A nanobody against a putative nucleotidyltransferase

A lysine at the end of a helix, just before the chain turns into a strand, is the landmark of this site on a putative nucleotidyltransferase from Bacillaceae. The strand carries leucines and a tyrosine, and neighbouring helices add a polar rim.

Target sequence: MSEDTVIQQIISLLESCQGVNEAYLFGSRSNGTAGEHSDYDIAIKTNGISDKEFNLLAVQVQEDINTLHKIDFIHLNTLNNPVLLGNIINKGTLLYKKFA

Starting nanobody sequence: DVQLVESGGGLVQAGGSLRLSCAASGFSFDILAMYWGRQAPGKGREWVSGINWGSGSIAYASSVKGRFTISRDNAKNTLYLQMNNLKPEDTALYYCARTEGGGTLYDYWGQGTQVTVSS

Backbone model:
């Protein structure tokens, strides 16, 4: 199955999640350097979700997606790396955004 | 100054097609991710599709997947949205946008182009 199918499954699940405001694909699959076995790097911005709740969400999404690839989730709200934050937001691929 | 100017909207019957354009200026368009959003009458804004800086990664909202195609021409600083098999629920003001890097995400948006799909 194509990378597009995995990405669309992620989008569909996030559309039904409460408290997910934004999601970005970043890393090798966003910048075109991914190999067939590369992980999916997903950054998520939330509202009203603790890190504990975020980790539960990440586990649930990984289990619900029909893929053998690892999906690596980053909680943007607690990311303490301004350079990485800028790269994700400015150069990554917006996968989902809930507007206020 | 950052400018995003959308065009290509109009009135179309259900099942029809439109191609939207977004002309960008005042920033380094060719190294930044972009997206399309829309706002239907009386509703909040909705994300439609995103594309990375190089067109290597593209995503669509579930409601438009398979009908809409996002693309960009970095040499012309222009973002596109090809909309096929349009439905009345696609009626909205469509705007292109870029995300703003920083702690609070205050996106730059164009003024939008109206798409009206009659049944």
């Amino acid at each position: 199955m194509s990378e597009d199918t995995v990405i669309q499954q992620i989008i569909s699940l996030l559309e039904s999640c409460q408290g997910v405001n934004e999601a970005y694909l970043f890393g090798s699959r966003s910048n075109g350097t991914a190999g067939e076995h590369s992980d999916y790097d997903i950054a998520i911005k939330t509202n009203g979700i603790s890190d504990k709740e975020f980790n539960l969400l990440a586990v649930q999404v990984q289990e619900d997606i029909n893929t053998l690839h690892k999906i690596d989730f980053i909680h943007l709200n607690t990311l303490n790396n301004p350079v990485l934050l800028g790269n994700i937001i400015n150069k990554g691929t917006l996968l989902y955004k809930k507007f206020a | 100054d950052v400018q995003l100017v959308e065009s290509g909207g109009g009135l179309v019957q259900a099942g029809g097609s439109l191609r939207l354009s977004c002309a960008a200026s005042g920033f380094s368009f060719d190294i930044l991710a972009m997206y399309w959003g829309r706002q239907a009458p009386g509703k909040g804004r909705e994300w439609v599709s995103g594309i990375n800086w190089g067109s290597g990664s593209i995503a669509y909202a579930s409601s438009v997947k398979g009908r809409f195609t996002i693309s960009r021409d970095n040499a012309k600083n222009t973002l596109y949205l090809q909309m096929n098999n349009l439905k009345p629920e696609d009626t909205a003001l469509y705007y292109c946008a870029r995300t703003e890097g920083g702690g609070t995400l205050y996106d730059y948006w164009g003024q939008g182009t109206q798409v009206t799909v009659s049944s």

Residues are numbered sequentially along each chain, not by an antibody scheme. All structures and outcomes here come from computation, and none from measurement.

In the starting design, the binder's three loops, CDR1, CDR2 and CDR3, gather around target Lys91 and its neighbours from Ile89 to Leu94. From the binder's framework, Trp47 lies across target Ile11 and Leu94 to Lys97, while Tyr60, Ser62 and Lys65 meet the target's first helix. Each variant makes one edit to the parent, the best binder design so far.

Tyr35Gly, in CDR1, is predicted to bind much more weakly. The tyrosine rests against target Leu94 and Phe99, whereas the glycine variant has no reliable placement on the target. Removing the ring probably leaves a gap over this hydrophobic patch. The starting design remains the parent.

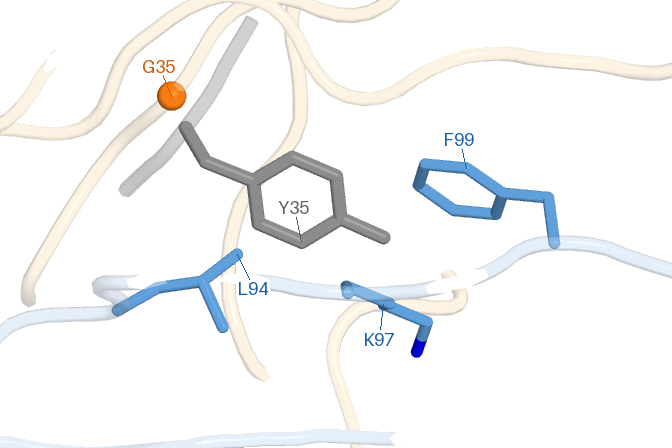
Tyr35Gly, with the old side chain in gray, the new residue in orange and target Leu94, Lys97 and Phe99 in blue. The close-ups each come from a single predicted structure, whose polar contacts are dashed; some don't hold up in repeat predictions, and the text doesn't count them.

With Thr99Leu, in CDR3, predicted affinity falls. Threonine hydrogen-bonds to the backbone of target Ile89. Leucine instead packs against target Tyr24 and Ile89, and binder Ala33 loses its packing with target Lys91. The new nonpolar contact apparently does not repay these losses.

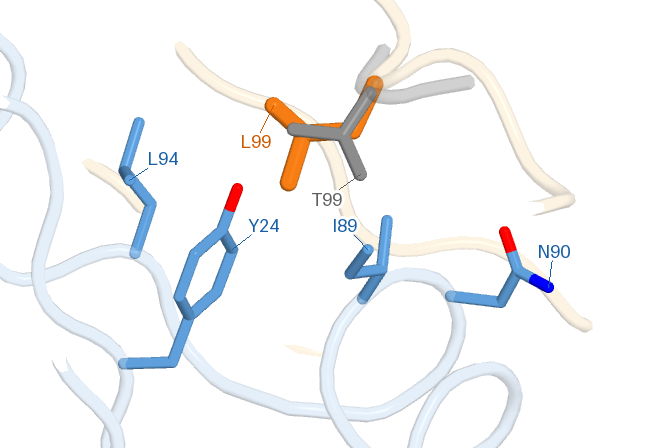
Thr99Leu beside target Tyr24, Ile89, Asn90 and Leu94.

Ser57Asn, in CDR2, is expected to reduce affinity sharply. Serine fits against target Ser30 and Thr93 and hydrogen-bonds to the latter. Asparagine can also form hydrogen bonds, yet it gives no dependable model of the complex, which suggests that polarity alone is not enough here.

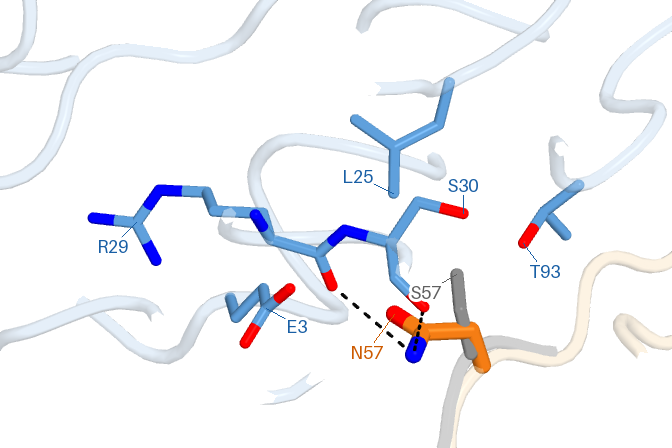
Ser57Asn near target Leu25, Arg29, Ser30 and Thr93.

Asp107Arg, in CDR3, brings a large fall in predicted affinity. The aspartate forms a salt bridge with target Lys97, and with arginine the binder's position becomes uncertain. Reversing the charge plausibly turns an attraction into a repulsion.

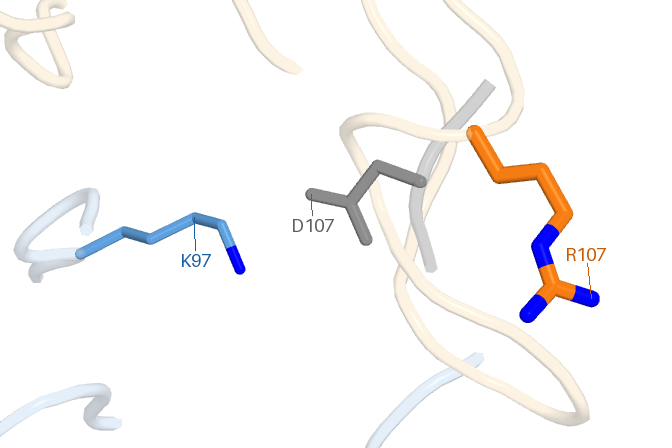
Asp107Arg laid onto the parent's pose, with target Lys97.

Gly101Phe, also in CDR3, is predicted to bind more tightly. Glycine offers a backbone hydrogen bond to target Asn90. Phenylalanine keeps it and lays its ring on target Pro82, Leu85, Gly86 and Ile89, a nonpolar helix face where the glycine leaves room for a close approach. Covering this surface seems to outweigh the loss of the hydrogen bond from binder Thr99 to target Ile89. This variant becomes the parent.

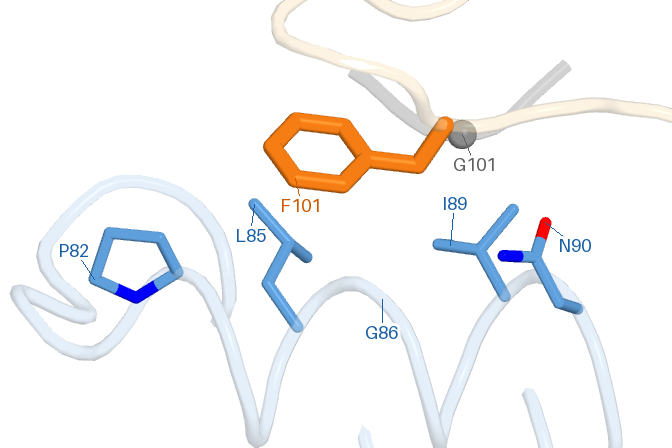
Gly101Phe with target Pro82, Leu85, Gly86, Ile89 and Asn90.

Ser57Leu lowers predicted affinity. Leucine still touches target Ser30 and Thr93 and extends to Ile7 and Leu25, but cannot make serine's hydrogen bond. Binder Ser62 also loses its bond to target Ser12, and binder Phe101 its contact with target Pro82, so the added bulk may nudge the whole domain.

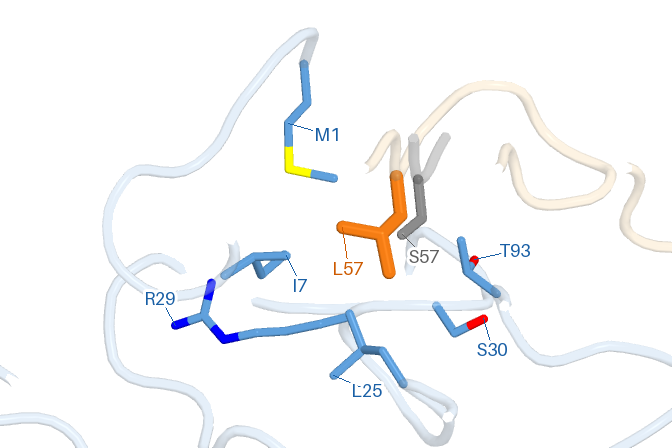
Ser57Leu among target Ile7, Leu25, Ser30 and Thr93.

With Ala33Asp, in CDR1, predicted affinity falls steeply. Alanine sits against target Lys91, its backbone hydrogen-bonded to that of target Asn90. The variant yields no trustworthy arrangement, perhaps because a carboxylate so close to the target's backbone would shed water without finding good partners.

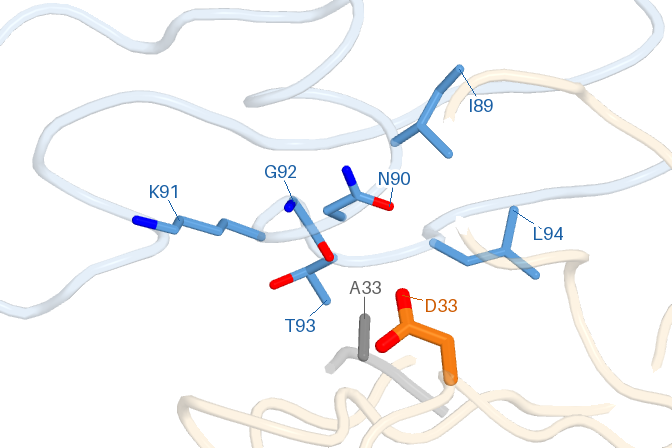
Ala33Asp along target residues Ile89 to Leu94.

Asp107Ile is expected to reduce affinity greatly. Isoleucine cannot form the salt bridge with target Lys97, and the complex is no longer modelled with confidence. Since both a neutral and a positive replacement fare badly, loss of the negative charge is a likelier common cause than repulsion.

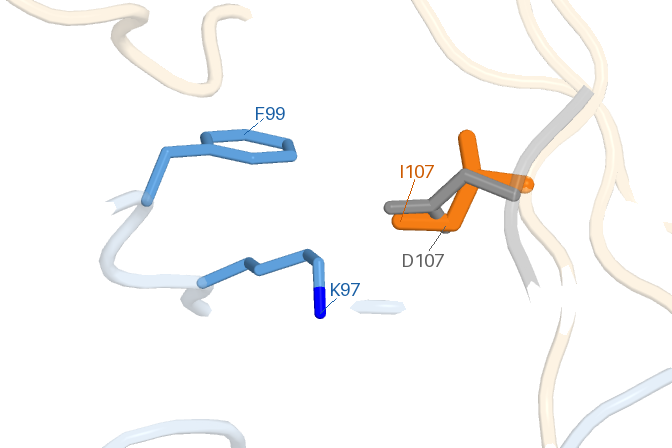
Asp107Ile near target Lys97 and Phe99.

Ala33Phe is predicted to bind more weakly. The ring reaches target Thr93 and Leu94 but gives up alanine's backbone bond to Asn90 and contact with Lys91, both of which pass to binder Leu32. In CDR2, Asn52 loses its bond to target Ser30 and Trp53 its packing against target Lys91. The loops appear to accommodate the ring at a cost.

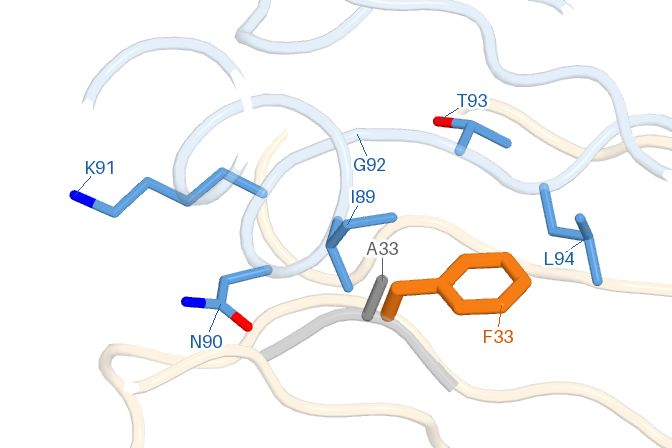
Ala33Phe with target Asn90, Lys91, Thr93 and Leu94.

Predicted affinity falls with Tyr35Phe. The ring still meets target Leu94 and Phe99 and also touches Lys97, so the contacts do not explain the decline. The two side chains differ only by a hydroxyl, which seems to matter even without an evident partner.

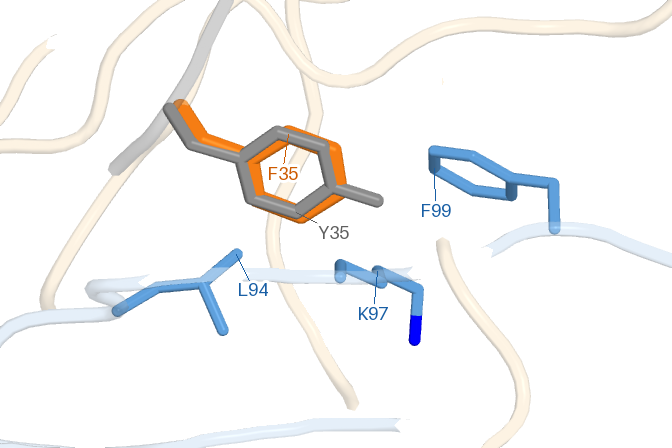
Tyr35Phe beside target Leu94, Lys97 and Phe99.

Ser57Tyr is expected to reduce affinity. Tyrosine adds contact with target Leu25 and Arg29 but forfeits the hydrogen bond to Thr93, and the backbone of binder Tyr60 loses its bond to target Gln8. With asparagine, leucine and tyrosine all behind serine, this position appears to suit a hydroxyl on a short side chain.

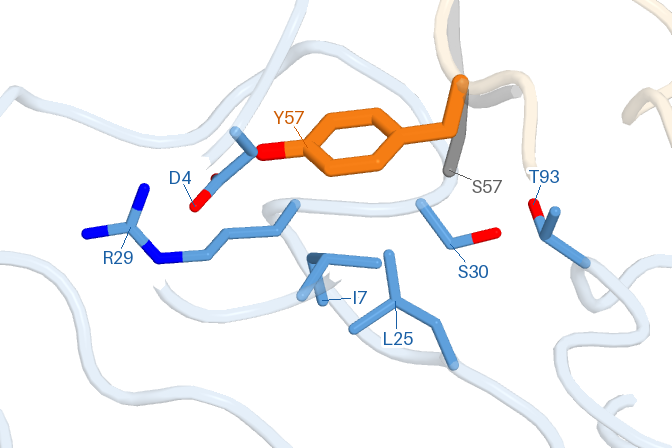
Ser57Tyr among target Leu25, Arg29, Ser30 and Thr93.

With Ile58Thr, in CDR2, predicted affinity rises. Both residues only graze target Thr93, so local contacts offer no explanation. The variant does gain a salt bridge relative to its parent, between binder Lys65 and target Asp4, a pairing also seen in the starting design. The smaller, more polar residue may help this stretch of the binder settle. The edit is carried forward with Phe101.

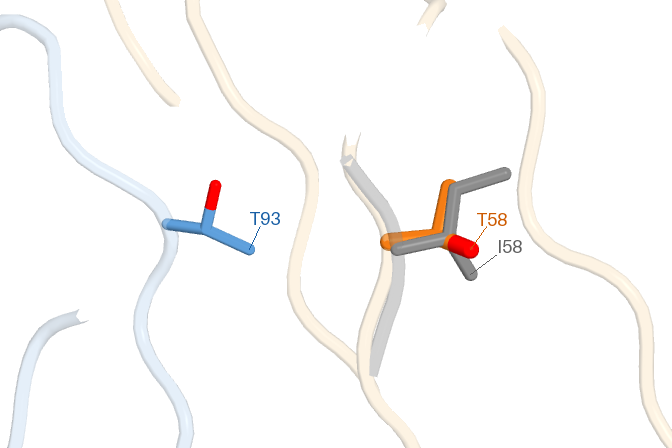
Ile58Thr next to target Thr93.

Asn52Leu, in CDR2, is predicted to bind far more weakly. Asparagine hydrogen-bonds to the backbone of target Ser30 and leans on Thr93, while the leucine variant cannot be placed reliably. Because the two are similar in size, the missing amide is the probable cause.

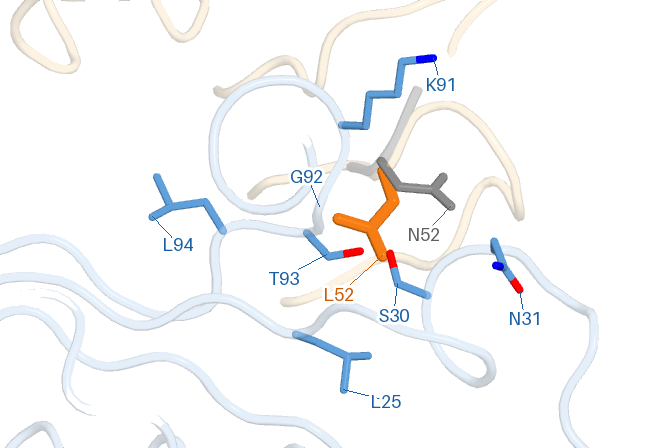
Asn52Leu laid onto the parent's pose, near target Ser30, Asn31, Gly92 and Thr93.

Ile31Asp, in CDR1, is expected to enhance affinity. Isoleucine scarcely reaches target Asn90 and Lys91. Aspartate forms a salt bridge with Lys91 and hydrogen-bonds to it through its own backbone. A little-used hydrophobic side chain thus gives way to one that complements the lysine's charge, which likely accounts for the gain. The variant becomes the parent, retaining Thr58 and Phe101.

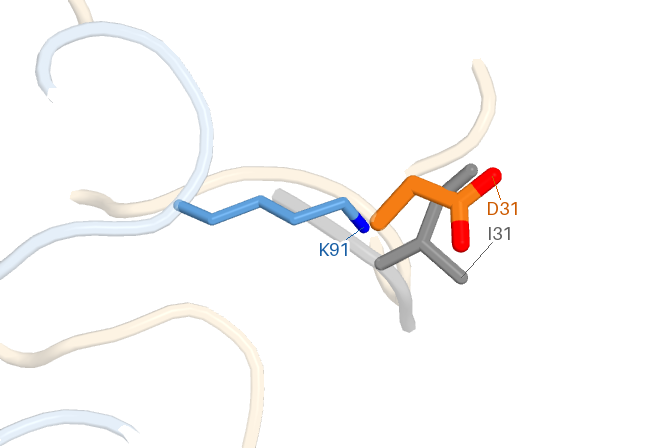
Ile31Asp beside target Lys91.

Ile51Gln, in CDR2, lowers predicted affinity. Isoleucine brushes target Gly92 and Thr93, and glutamine makes no consistent contact. Binder Ser55 gains a bond to the backbone of target Ser30, but binder Asp31 loses its backbone bond to target Lys91, and binder Ser57 its packing against target Thr93. The isoleucine may support the loops from within the nanobody.

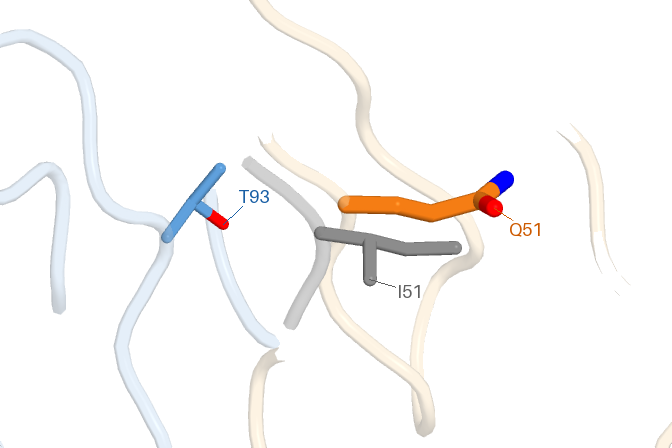
Ile51Gln near target Thr93.

With Gly50Tyr, at the base of CDR2, predicted affinity falls sharply. Glycine makes only glancing contact with target Thr93 and Leu94. Tyrosine packs against both and hydrogen-bonds to the backbone of target Gly92, but the binder shifts. Although its Tyr35 gains a bond to target Tyr24, its Asp31 loses both links to target Lys91, and its Ala33 no longer pairs backbone to backbone with target Asn90. The ring seems to lever CDR1 out of place.

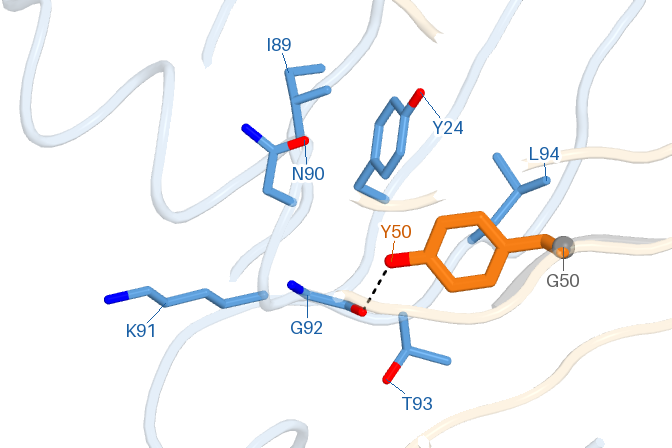
Gly50Tyr, with the parent laid onto the new pose, near target Tyr24 and Ile89 to Leu94.

Glu100Gln, in CDR3, leaves predicted affinity essentially unchanged. Either residue only skims target Ile89 and Asn90, so the charge here appears to matter little. The parent keeps its glutamate.

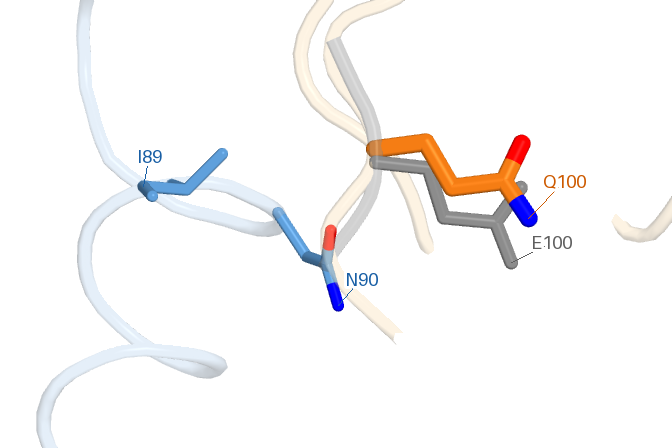
Glu100Gln beside target Ile89 and Asn90.

Gly50Arg is predicted to bind much more weakly. Glycine's light touch on target Thr93 and Leu94 gives way to a complex too uncertain to interpret. Taken with the tyrosine variant, this suggests there is no room for a large side chain against the strand, and the parent stands.

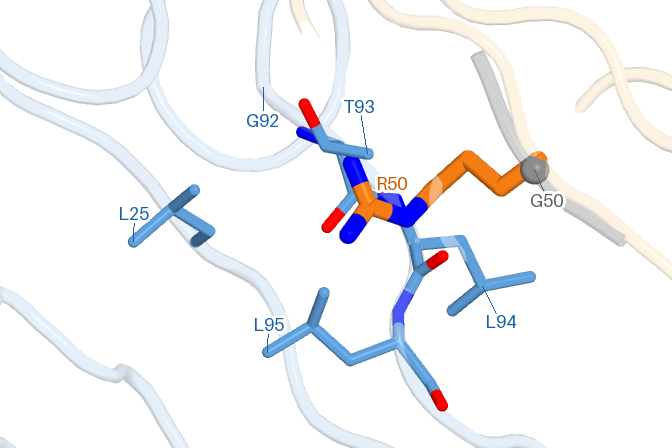
Gly50Arg laid onto the parent's pose, with target Leu25 and Gly92 to Leu95.

The best design of the series combines Ile31Asp, Ile58Thr and Gly101Phe. It is predicted to bind much more tightly than the starting design, and its interface is modelled with confidence.

Final nanobody sequence: DVQLVESGGGLVQAGGSLRLSCAASGFSFDDLAMYWGRQAPGKGREWVSGINWGSGSTAYASSVKGRFTISRDNAKNTLYLQMNNLKPEDTALYYCARTEFGGTLYDYWGQGTQVTVSS

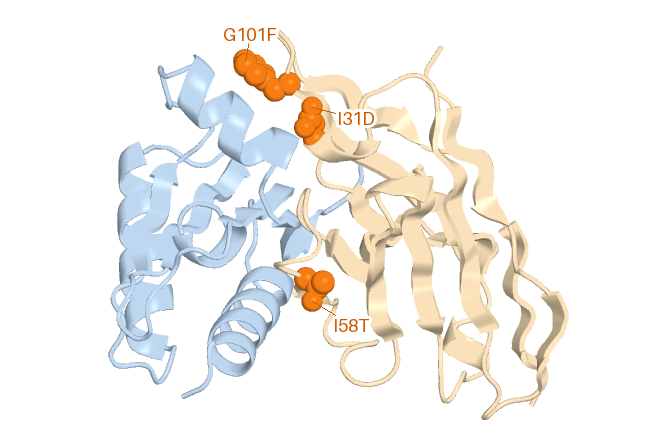
The whole final complex, with the target in pale blue, the binder in pale orange and the side chains that differ from the start as orange spheres.

Against this target, the predictions favor aromatic rings on the nonpolar patches and acids facing the lysines. Binder Phe101 covers the target helix from Pro82 to Ile89, and binder Tyr35, with its hydroxyl retained, covers target Leu94 and Phe99. Binder aspartates at 31 and 107 pair with target Lys91 and Lys97 respectively. The framework contacts of binder Trp47, Tyr60, Ser62 and Lys65 extend the interface, though no variant tests them.

Where the chains approach closely, the predictions favor compact binder residues: alanine at 33, glycine at 50, and hydrogen-bonding asparagine at 52 and serine at 57. They also prefer threonine at 58 and 99 and isoleucine at 51 to the alternatives tried. They disfavor bulk at 33, 50 and 57, an acid at 33, and loss of the amide at 52 or the acid at 107. Added packing is best avoided where it unseats the binder's hold on the target from Asn90 to Thr93.